# Nanobody substitutions against a DprA winged helix domain

The target is a DprA winged helix domain-containing protein from Eubacteriales.

Target sequence: MDEELFRHLVFLEKDSGIDMEEFIKLGYFIRCNDTVYRTEKLEEELKEFIEVKKESLFAAIKELGSAKDINKVMELAGIQQFITFSILADELVREGRIVKDKENICLLK

Starting nanobody sequence: QVQLQESGGGLVQAGGSLRLSCAASGFTLDNNVVGWYRQAPGKEREFVAWIVGIWYLKYADSVKGRFTISRDNAKNTVYLQMNSLKPEDTAVYYCARRGLFPLDTNWYWGQGTQVTVSS

Modelled complex:
Amino acid sequence: MDEELFRHLVFLEKDSGIDMEEFIKLGYFIRCNDTVYRTEKLEEELKEFIEVKKESLFAAIKELGSAKDINKVMELAGIQQFITFSILADELVREGRIVKDKENICLLK
Amino acid sequence: QVQLQESGGGLVQAGGSLRLSCAASGFTLDNNVVGWYRQAPGKEREFVAWIVGIWYLKYADSVKGRFTISRDNAKNTVYLQMNSLKPEDTAVYYCARRGLFPLDTNWYWGQGTQVTVSS
Repeated sequence: MDEELFRHLVFLEKDSGIDMEEFIKLGYFIRCNDTVYRTEKLEEELKEFIEVKKESLFAAIKELGSAKDINKVMELAGIQQFITFSILADELVREGRIVKDKENICLLK
Repeated sequence: QVQLQESGGGLVQAGGSLRLSCAASGFTLDNNVVGWYRQAPGKEREFVAWIVGIWYLKYADSVKGRFTISRDNAKNTVYLQMNSLKPEDTAVYYCARRGLFPLDTNWYWGQGTQVTVSS
């Protein structure tokens, strides 16, 4: 899974350019009658993508001492899309590993 | 027991402003796509605005520059500030959410709040 595919999963069908049939071909969803279900492949690949990118983001913030320069943090973390950064940073805040103070993102401790 | 409760709708003259609120319970606003849709009489429900993660905001072209979405995590509430309102903004406005962790396949909808803009 890469960031572009992740972005399409965030928006699902409407703004992506990949529709549900393409996700089914990739093995991420299965249709049973009129109902669509997530597959174990989706759960495993999404979990791995999130964990790897989230830890890379945290390490980049730790290396730079802050996230004042978001572009530099994203470059160091290997994150190319702002939506990926926004989602993973929000997760790090929820986990209590970083703090958002209006315009700044800082490490705890 | 996911719940979304909209408020702040009403009647306003063209050029006026309204602020809609969407109070969330049963989930936290982080780890979700949260936003606003609207449905005018005889039309399909249409996208208005989303907030995704800390800073990613998206707007429909028809509201860009006039509407502002924001999130208050302490109050678990999403807002839609609507300025320079036009009669064509008249609709029922729905708060909506879709989870990211785990990834939901469907939107969850609030009850809706009526916004009426008179000429």

Every structure and every verdict on binding here comes from a computed prediction of the interface, not from measurement.

1. L103R changes a CDR3 leucine that rests against target L9 and makes a backbone hydrogen bond to target R38. The substitution is predicted to be severely damaging, so the starting design remains the parent sequence. The mutant cannot be placed reliably on the target, which leaves no new contacts to inspect. Perhaps the loop, in this sequence context, cannot settle around a long, charged side chain.

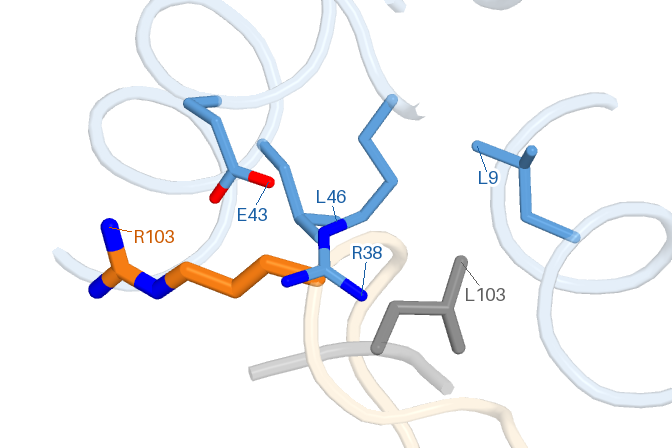
L103R is laid onto the parent's pose near target L9, R38, E43 and L46, with the old side chain gray, the new one orange and target residues blue. In every panel, a dashed line is a polar contact in that particular model; the text follows the consensus of the predictions, so the two can differ.

2. D30Y replaces a CDR1 aspartate that lies against target R94 and forms a salt bridge with it. This mutant is predicted to be advantageous and becomes the parent sequence. Tyrosine gives up the salt bridge but stays against R94 and also reaches target V93. A broad ring covering this stretch of helix may be worth more than the charge pair.

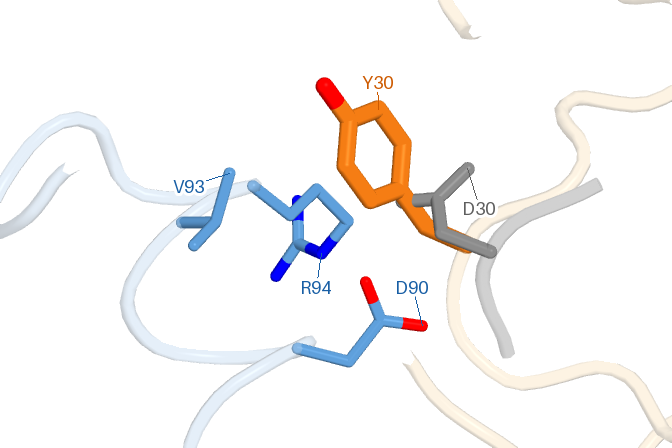
D30Y is shown with target D90, V93 and R94.

3. P102S and L103R alter neighbors in CDR3, where the proline only grazes target R38 and E43 and the leucine contacts target L9 and R38. Together they are predicted to be advantageous, and both join Y30 in the parent sequence. The S102 backbone hydrogen bonds to target R38, while R103 bonds to the R38 backbone and forms a salt bridge with target E43. Since L103R alone fares badly in mutant 1, removing the rigid proline may let the arginine find these partners. Serine is not tested alone, however, and position 30 also differs between the two mutants.

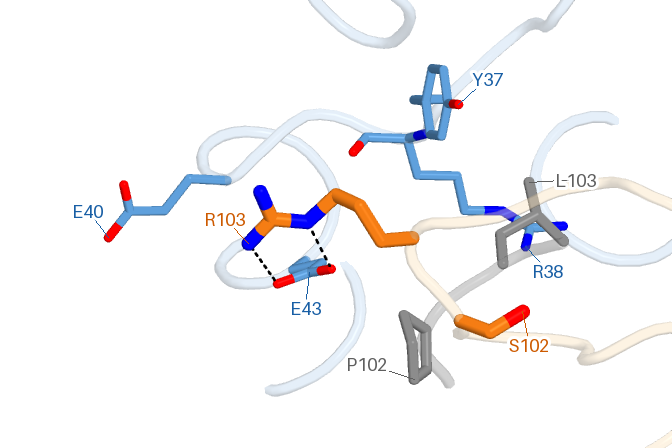
P102S and L103R appear beside target Y37, R38, E40 and E43, with the old binder laid onto the new pose.

4. Y30F removes the hydroxyl from the CDR1 tyrosine, which in the current parent sequence leans on target D90 and R94. The change is predicted to be tolerated, with no clear difference, and Y30 stays. Phenylalanine covers the same two residues plus target V93, suggesting that the ring matters more than its hydroxyl.

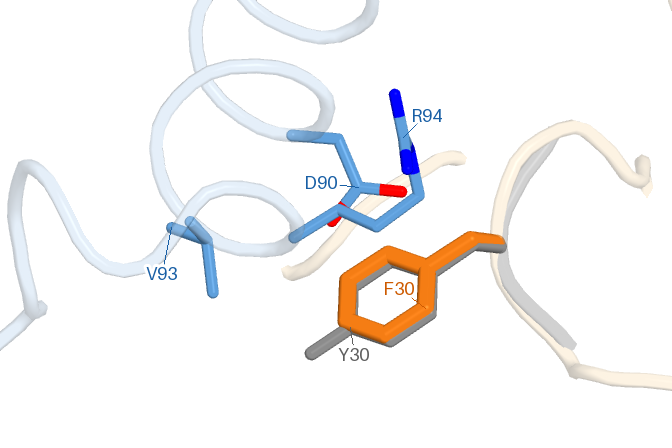
Y30F is drawn next to target D90, V93 and R94.

5. Y56H and L100W involve two loops. In CDR2, Y56 touches target F82 and I83, and its backbone bonds to target S86. In CDR3, L100 meets target V10 and I87, and its backbone bonds to target R38. The pair is predicted to be highly damaging and is dropped. No trustworthy bound arrangement emerges. Tryptophan could be too bulky or histidine too polar for these hydrophobic sites, but the effects cannot be separated.

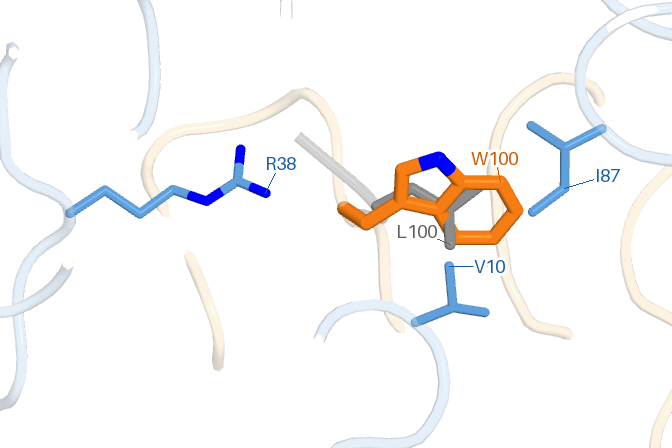
L100W is shown among target V10, R38 and I87.

6. R103L and T105R move an arginine along CDR3. In the parent sequence, R103 engages target R38 and E43, while T105 nestles among target L12, F29, V36 and R38 and bonds to the V36 backbone. Predicted to be strongly damaging, the mutant is not kept. L103 finds contacts with target F29, V36, Y37 and R38, but the salt bridge is gone, and R105 touches only target L12. The loop appears to rearrange, with the new packing failing to repay the lost polar bonds.

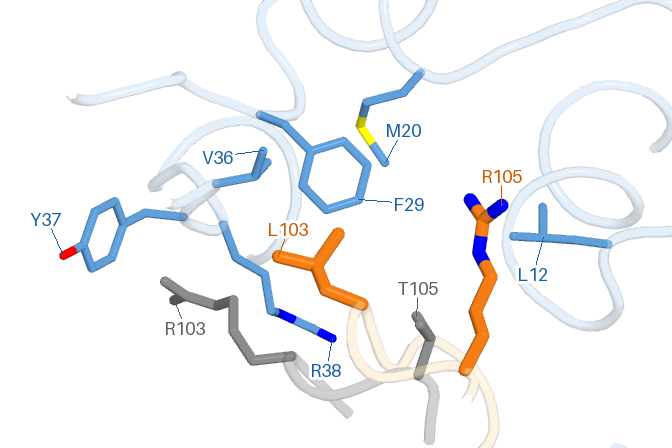
R103L and T105R are shown near target L12, F29, V36, Y37 and R38, with the old binder laid onto the new pose.

7. N31V replaces a CDR1 asparagine that hydrogen bonds to target E91, and R98P replaces a CDR3 arginine that bonds to the backbone of target F11 and L12. The combination is predicted to be very damaging, leaving the parent sequence unchanged. Its position on the target is too uncertain to read contacts from. Neither new side chain can donate a hydrogen bond, and proline may also distort CDR3, so either could be responsible.

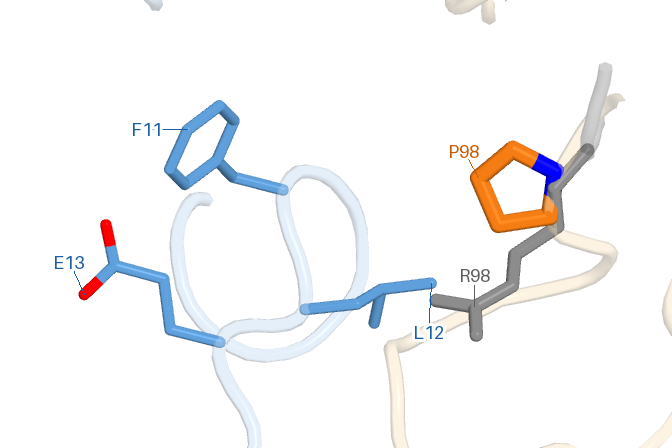
R98P appears with target F11, L12 and E13.

8. F101P changes the CDR3 phenylalanine that sits among target F6, V10, I50 and I87, all on helices. This substitution is predicted to be severely damaging and is set aside. The binder shifts, with proline touching target L9 and V10 and making a backbone bond to target R38. Its small ring probably cannot fill the hydrophobic space that phenylalanine occupies.

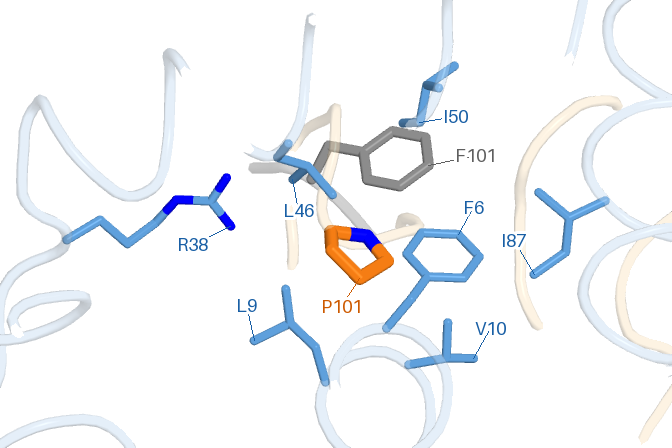
F101P is drawn with target F6, L9, V10, R38, I50 and I87.

9. Y30K and N31K put two lysines in CDR1, where Y30 rests on target D90 and R94 and N31 bonds to target E91. The result is predicted to be heavily damaging, and neither is carried forward. K30 has no stable contact with the target, and K31 lies near the positive charge of target R94. Although acidic residues are close by, repulsion and the loss of the ring plausibly outweigh any attraction.

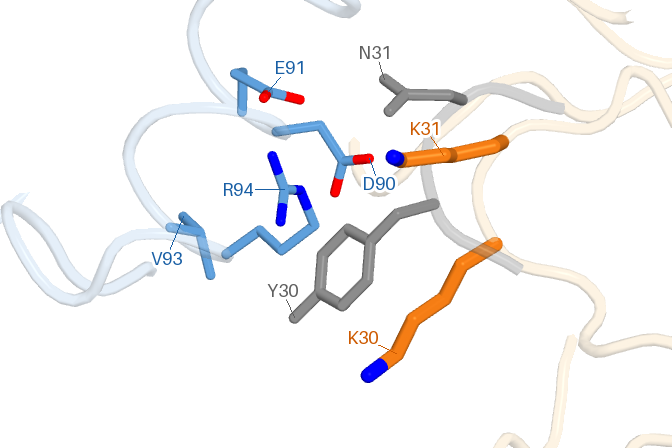
Y30K and N31K are shown beside target D90, E91, V93 and R94.

10. Y56D swaps out the CDR2 tyrosine lying on target F82 and I83, while S102R replaces the CDR3 serine whose backbone bonds to target R38. This mutant is predicted to be strongly damaging, so the parent sequence stands. Both new residues keep the old partners, and their own contacts do not explain the result. Elsewhere, binder W55 loses target A89 and V93. A charged aspartate against hydrophobic side chains may be costly, though the arginine could also contribute.

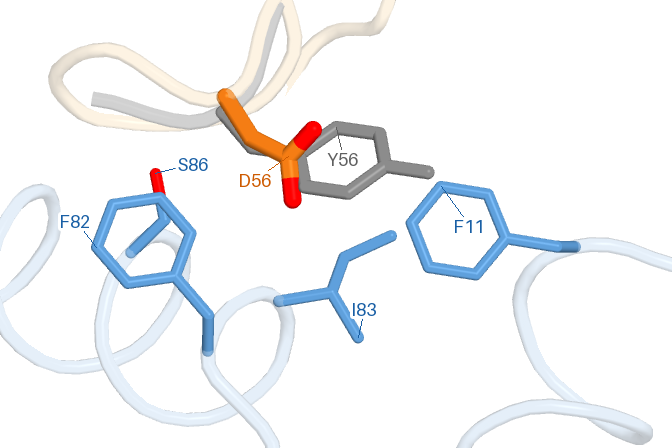
Y56D appears alongside target F11, F82, I83 and S86.

11. Y30V puts a small, branched side chain in place of the CDR1 ring that contacts target D90 and R94. It is predicted to be damaging, though less so than the double lysine mutant, and tyrosine is retained. Valine touches the same two residues, while binder W55 loses target V93 and binder Y56 loses target F82. With phenylalanine tolerated and aspartate less favorable, the likeliest reading is that position 30 benefits from a broad aromatic surface.

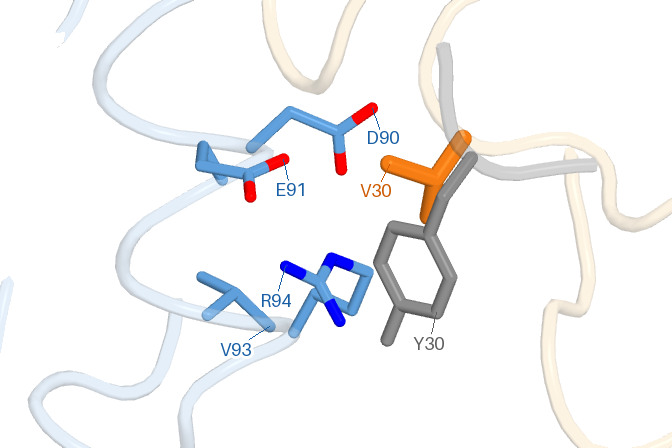
Y30V is drawn near target D90, E91, V93 and R94.

12. F101H offers a different ring to the cluster of target F6, V10, I50 and I87 around the CDR3 phenylalanine. The exchange is predicted to be highly damaging and is not adopted. Histidine makes only glancing contact with target R38, E43, I50 and E91. Taken with F101P, this suggests that the site needs both bulk and hydrophobic character, which a smaller, polar ring does not supply.

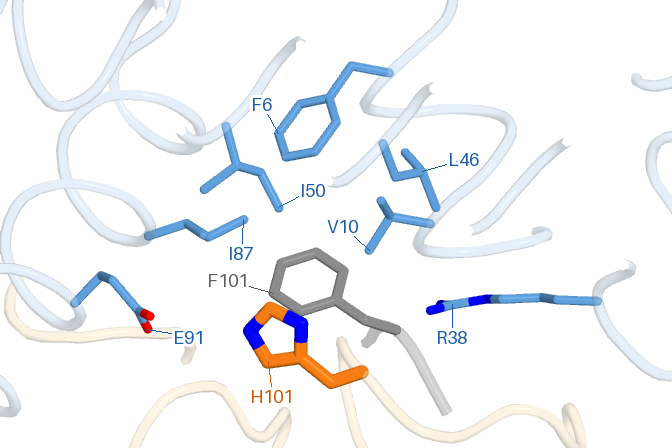
F101H is shown with target F6, V10, R38, I50, I87 and E91.

13. N31Y enlarges the CDR1 residue bonded to target E91, and L100V shortens the CDR3 leucine that spans target V10 and I87. The two are predicted to be very damaging together, and the parent sequence is kept. Y31 still bonds to E91 and adds contact with I87, whereas V100 no longer reaches I87. Binder F101 also loses target F6. Looser CDR3 packing is a reasonable explanation, but a cost from the tyrosine cannot be excluded.

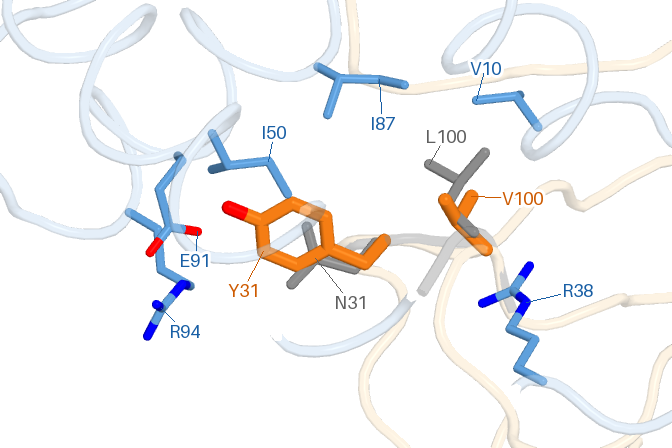
N31Y and L100V appear with target V10, R38, I50, I87, E91 and R94.

14. R103Q and D104Y remove two adjacent charges from CDR3. R103 holds target E43 and the R38 backbone, while D104 merely brushes target V36, Y37 and R38. The mutant is predicted to be severely damaging and goes no further. Glutamine bonds to the backbone of target V36 instead, and tyrosine hardly engages the target. Losing the arginine's interactions seems the likelier cause, although neither substitution is tested alone.

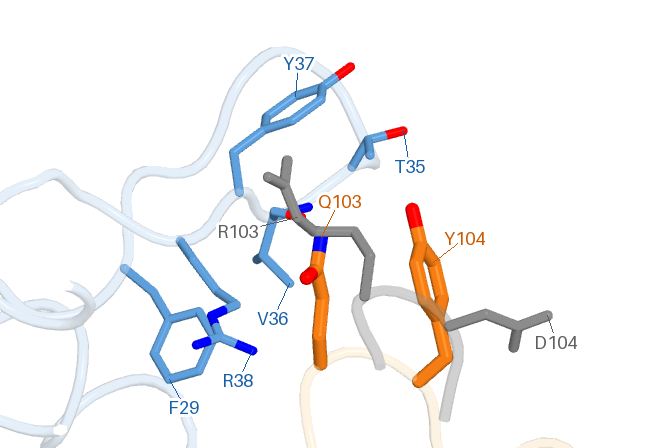
R103Q and D104Y are drawn near target F29, T35, V36, Y37 and R38, with the old binder laid onto the new pose.

15. S102K and R103N shift a positive charge one place back in CDR3. Both old residues hydrogen bond to target R38, and R103 also pairs with target E43. This rearrangement is predicted to be strongly damaging, so S102 and R103 remain. K102 preserves the backbone bond but forms no salt bridge, and N103 only skims E43. A nearby positive charge apparently cannot stand in for the reach and placement of the arginine.

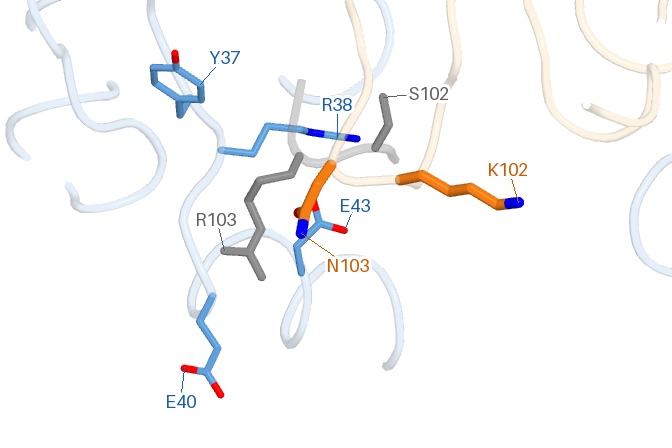
S102K and R103N are shown next to target Y37, R38, E40 and E43.

16. Y56F takes the hydroxyl off the CDR2 tyrosine that contacts target F82 and I83 and bonds through its backbone to target S86. The substitution is predicted to be tolerated, essentially neutral, and the parent sequence keeps Y56. Phenylalanine reproduces all of these contacts, so the ring and backbone probably do the work here.

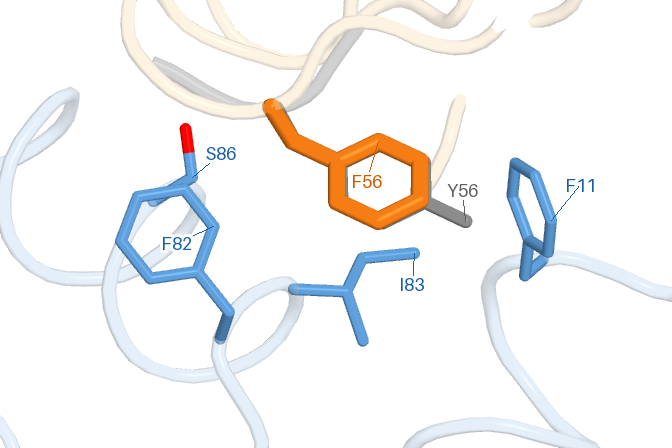
Y56F is drawn beside target F11, F82, I83 and S86.

17. G99W adds a large side chain to a CDR3 glycine whose backbone hydrogen bonds to target R38. It is predicted to be heavily damaging, and glycine stays. Tryptophan makes no lasting contact with the target, the R38 bond disappears, and binder F101 loses target F6. Glycine may allow a backbone shape that positions the rest of the loop and that tryptophan cannot easily adopt.

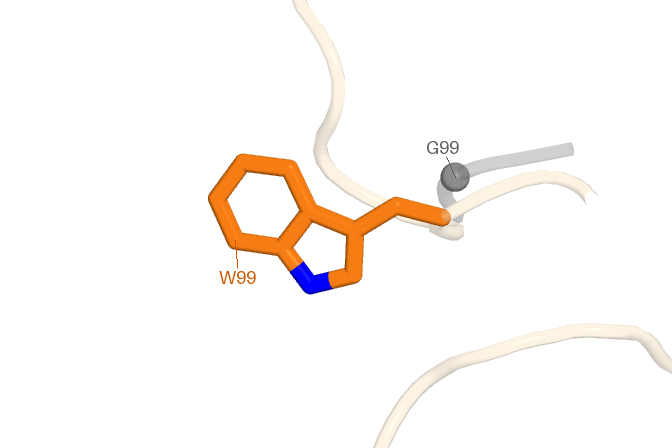
G99W is shown with no target residue close enough to be drawn.

18. W55Q and R98W take a tryptophan out of CDR2 and put one into CDR3. W55 contacts target F82, F85, A89, V93, K100 and I105, and R98 bonds to the backbone of target F11 and L12. The pair is predicted to be highly damaging and is discarded. Q55 keeps only target F82 and a backbone bond to target S86, while W98 bonds to the backbone of target V10. Uncovering so much hydrophobic surface is probably costly, though the change at position 98 may share the blame.

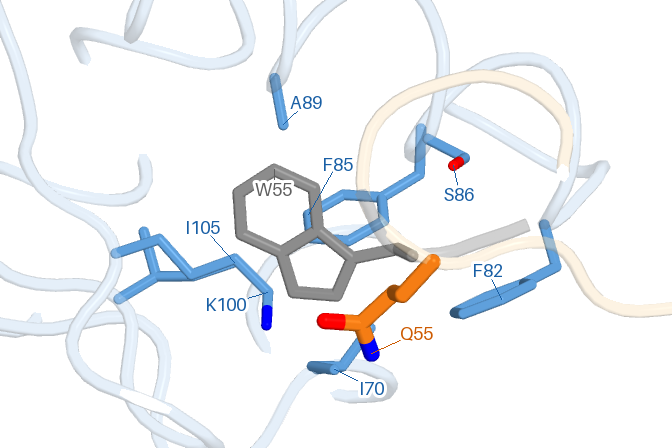
W55Q appears among target I70, F82, F85, S86, A89, K100 and I105.

The best design overall is mutant 3, which carries D30Y, P102S and L103R. Its predicted binding is far better than that of the starting design, and its modelled interface is of moderate confidence.

Final nanobody sequence: QVQLQESGGGLVQAGGSLRLSCAASGFTLYNNVVGWYRQAPGKEREFVAWIVGIWYLKYADSVKGRFTISRDNAKNTVYLQMNSLKPEDTAVYYCARRGLFSRDTNWYWGQGTQVTVSS

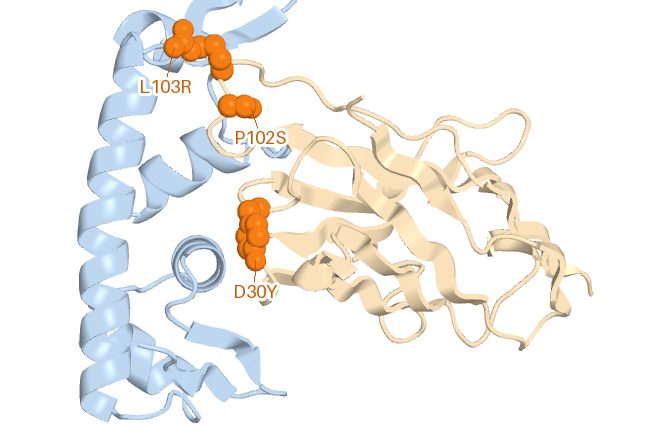
The whole final complex is shown with the target pale blue, the binder pale orange and the side chains changed by D30Y, P102S and L103R as orange spheres.

Against this target, the predictions favor large hydrophobic side chains on the helices. The clearest case is binder F101, set among target F6, V10, I50 and I87. Binder position 30 does best with tyrosine or phenylalanine over target R94, and either ring serves at position 56 against target F82 and I83. Binder W55 and L100 extend this packing, although the evidence for them comes from contacts and double mutants only.

Around that core, the predictions favor precisely placed polar groups. Binder residues 99, 100, 102 and 103 all offer backbone hydrogen bonds to target R38, with glycine preferred over tryptophan at 99. Arginine at 103 reaches target E43, but is advantageous only in the background that includes S102. The best design also retains binder N31 against target E91, R98 against the backbone of target F11 and L12, and a compact T105 against the target's strands.

The predictions disfavor a small or polar residue at binder position 101, bulk at 99 and valine at 30. With less certainty about which substitution is at fault, they also argue against lysines near target R94, polar replacements for the CDR2 rings at 55 and 56, and changes that cost R103 its salt bridge.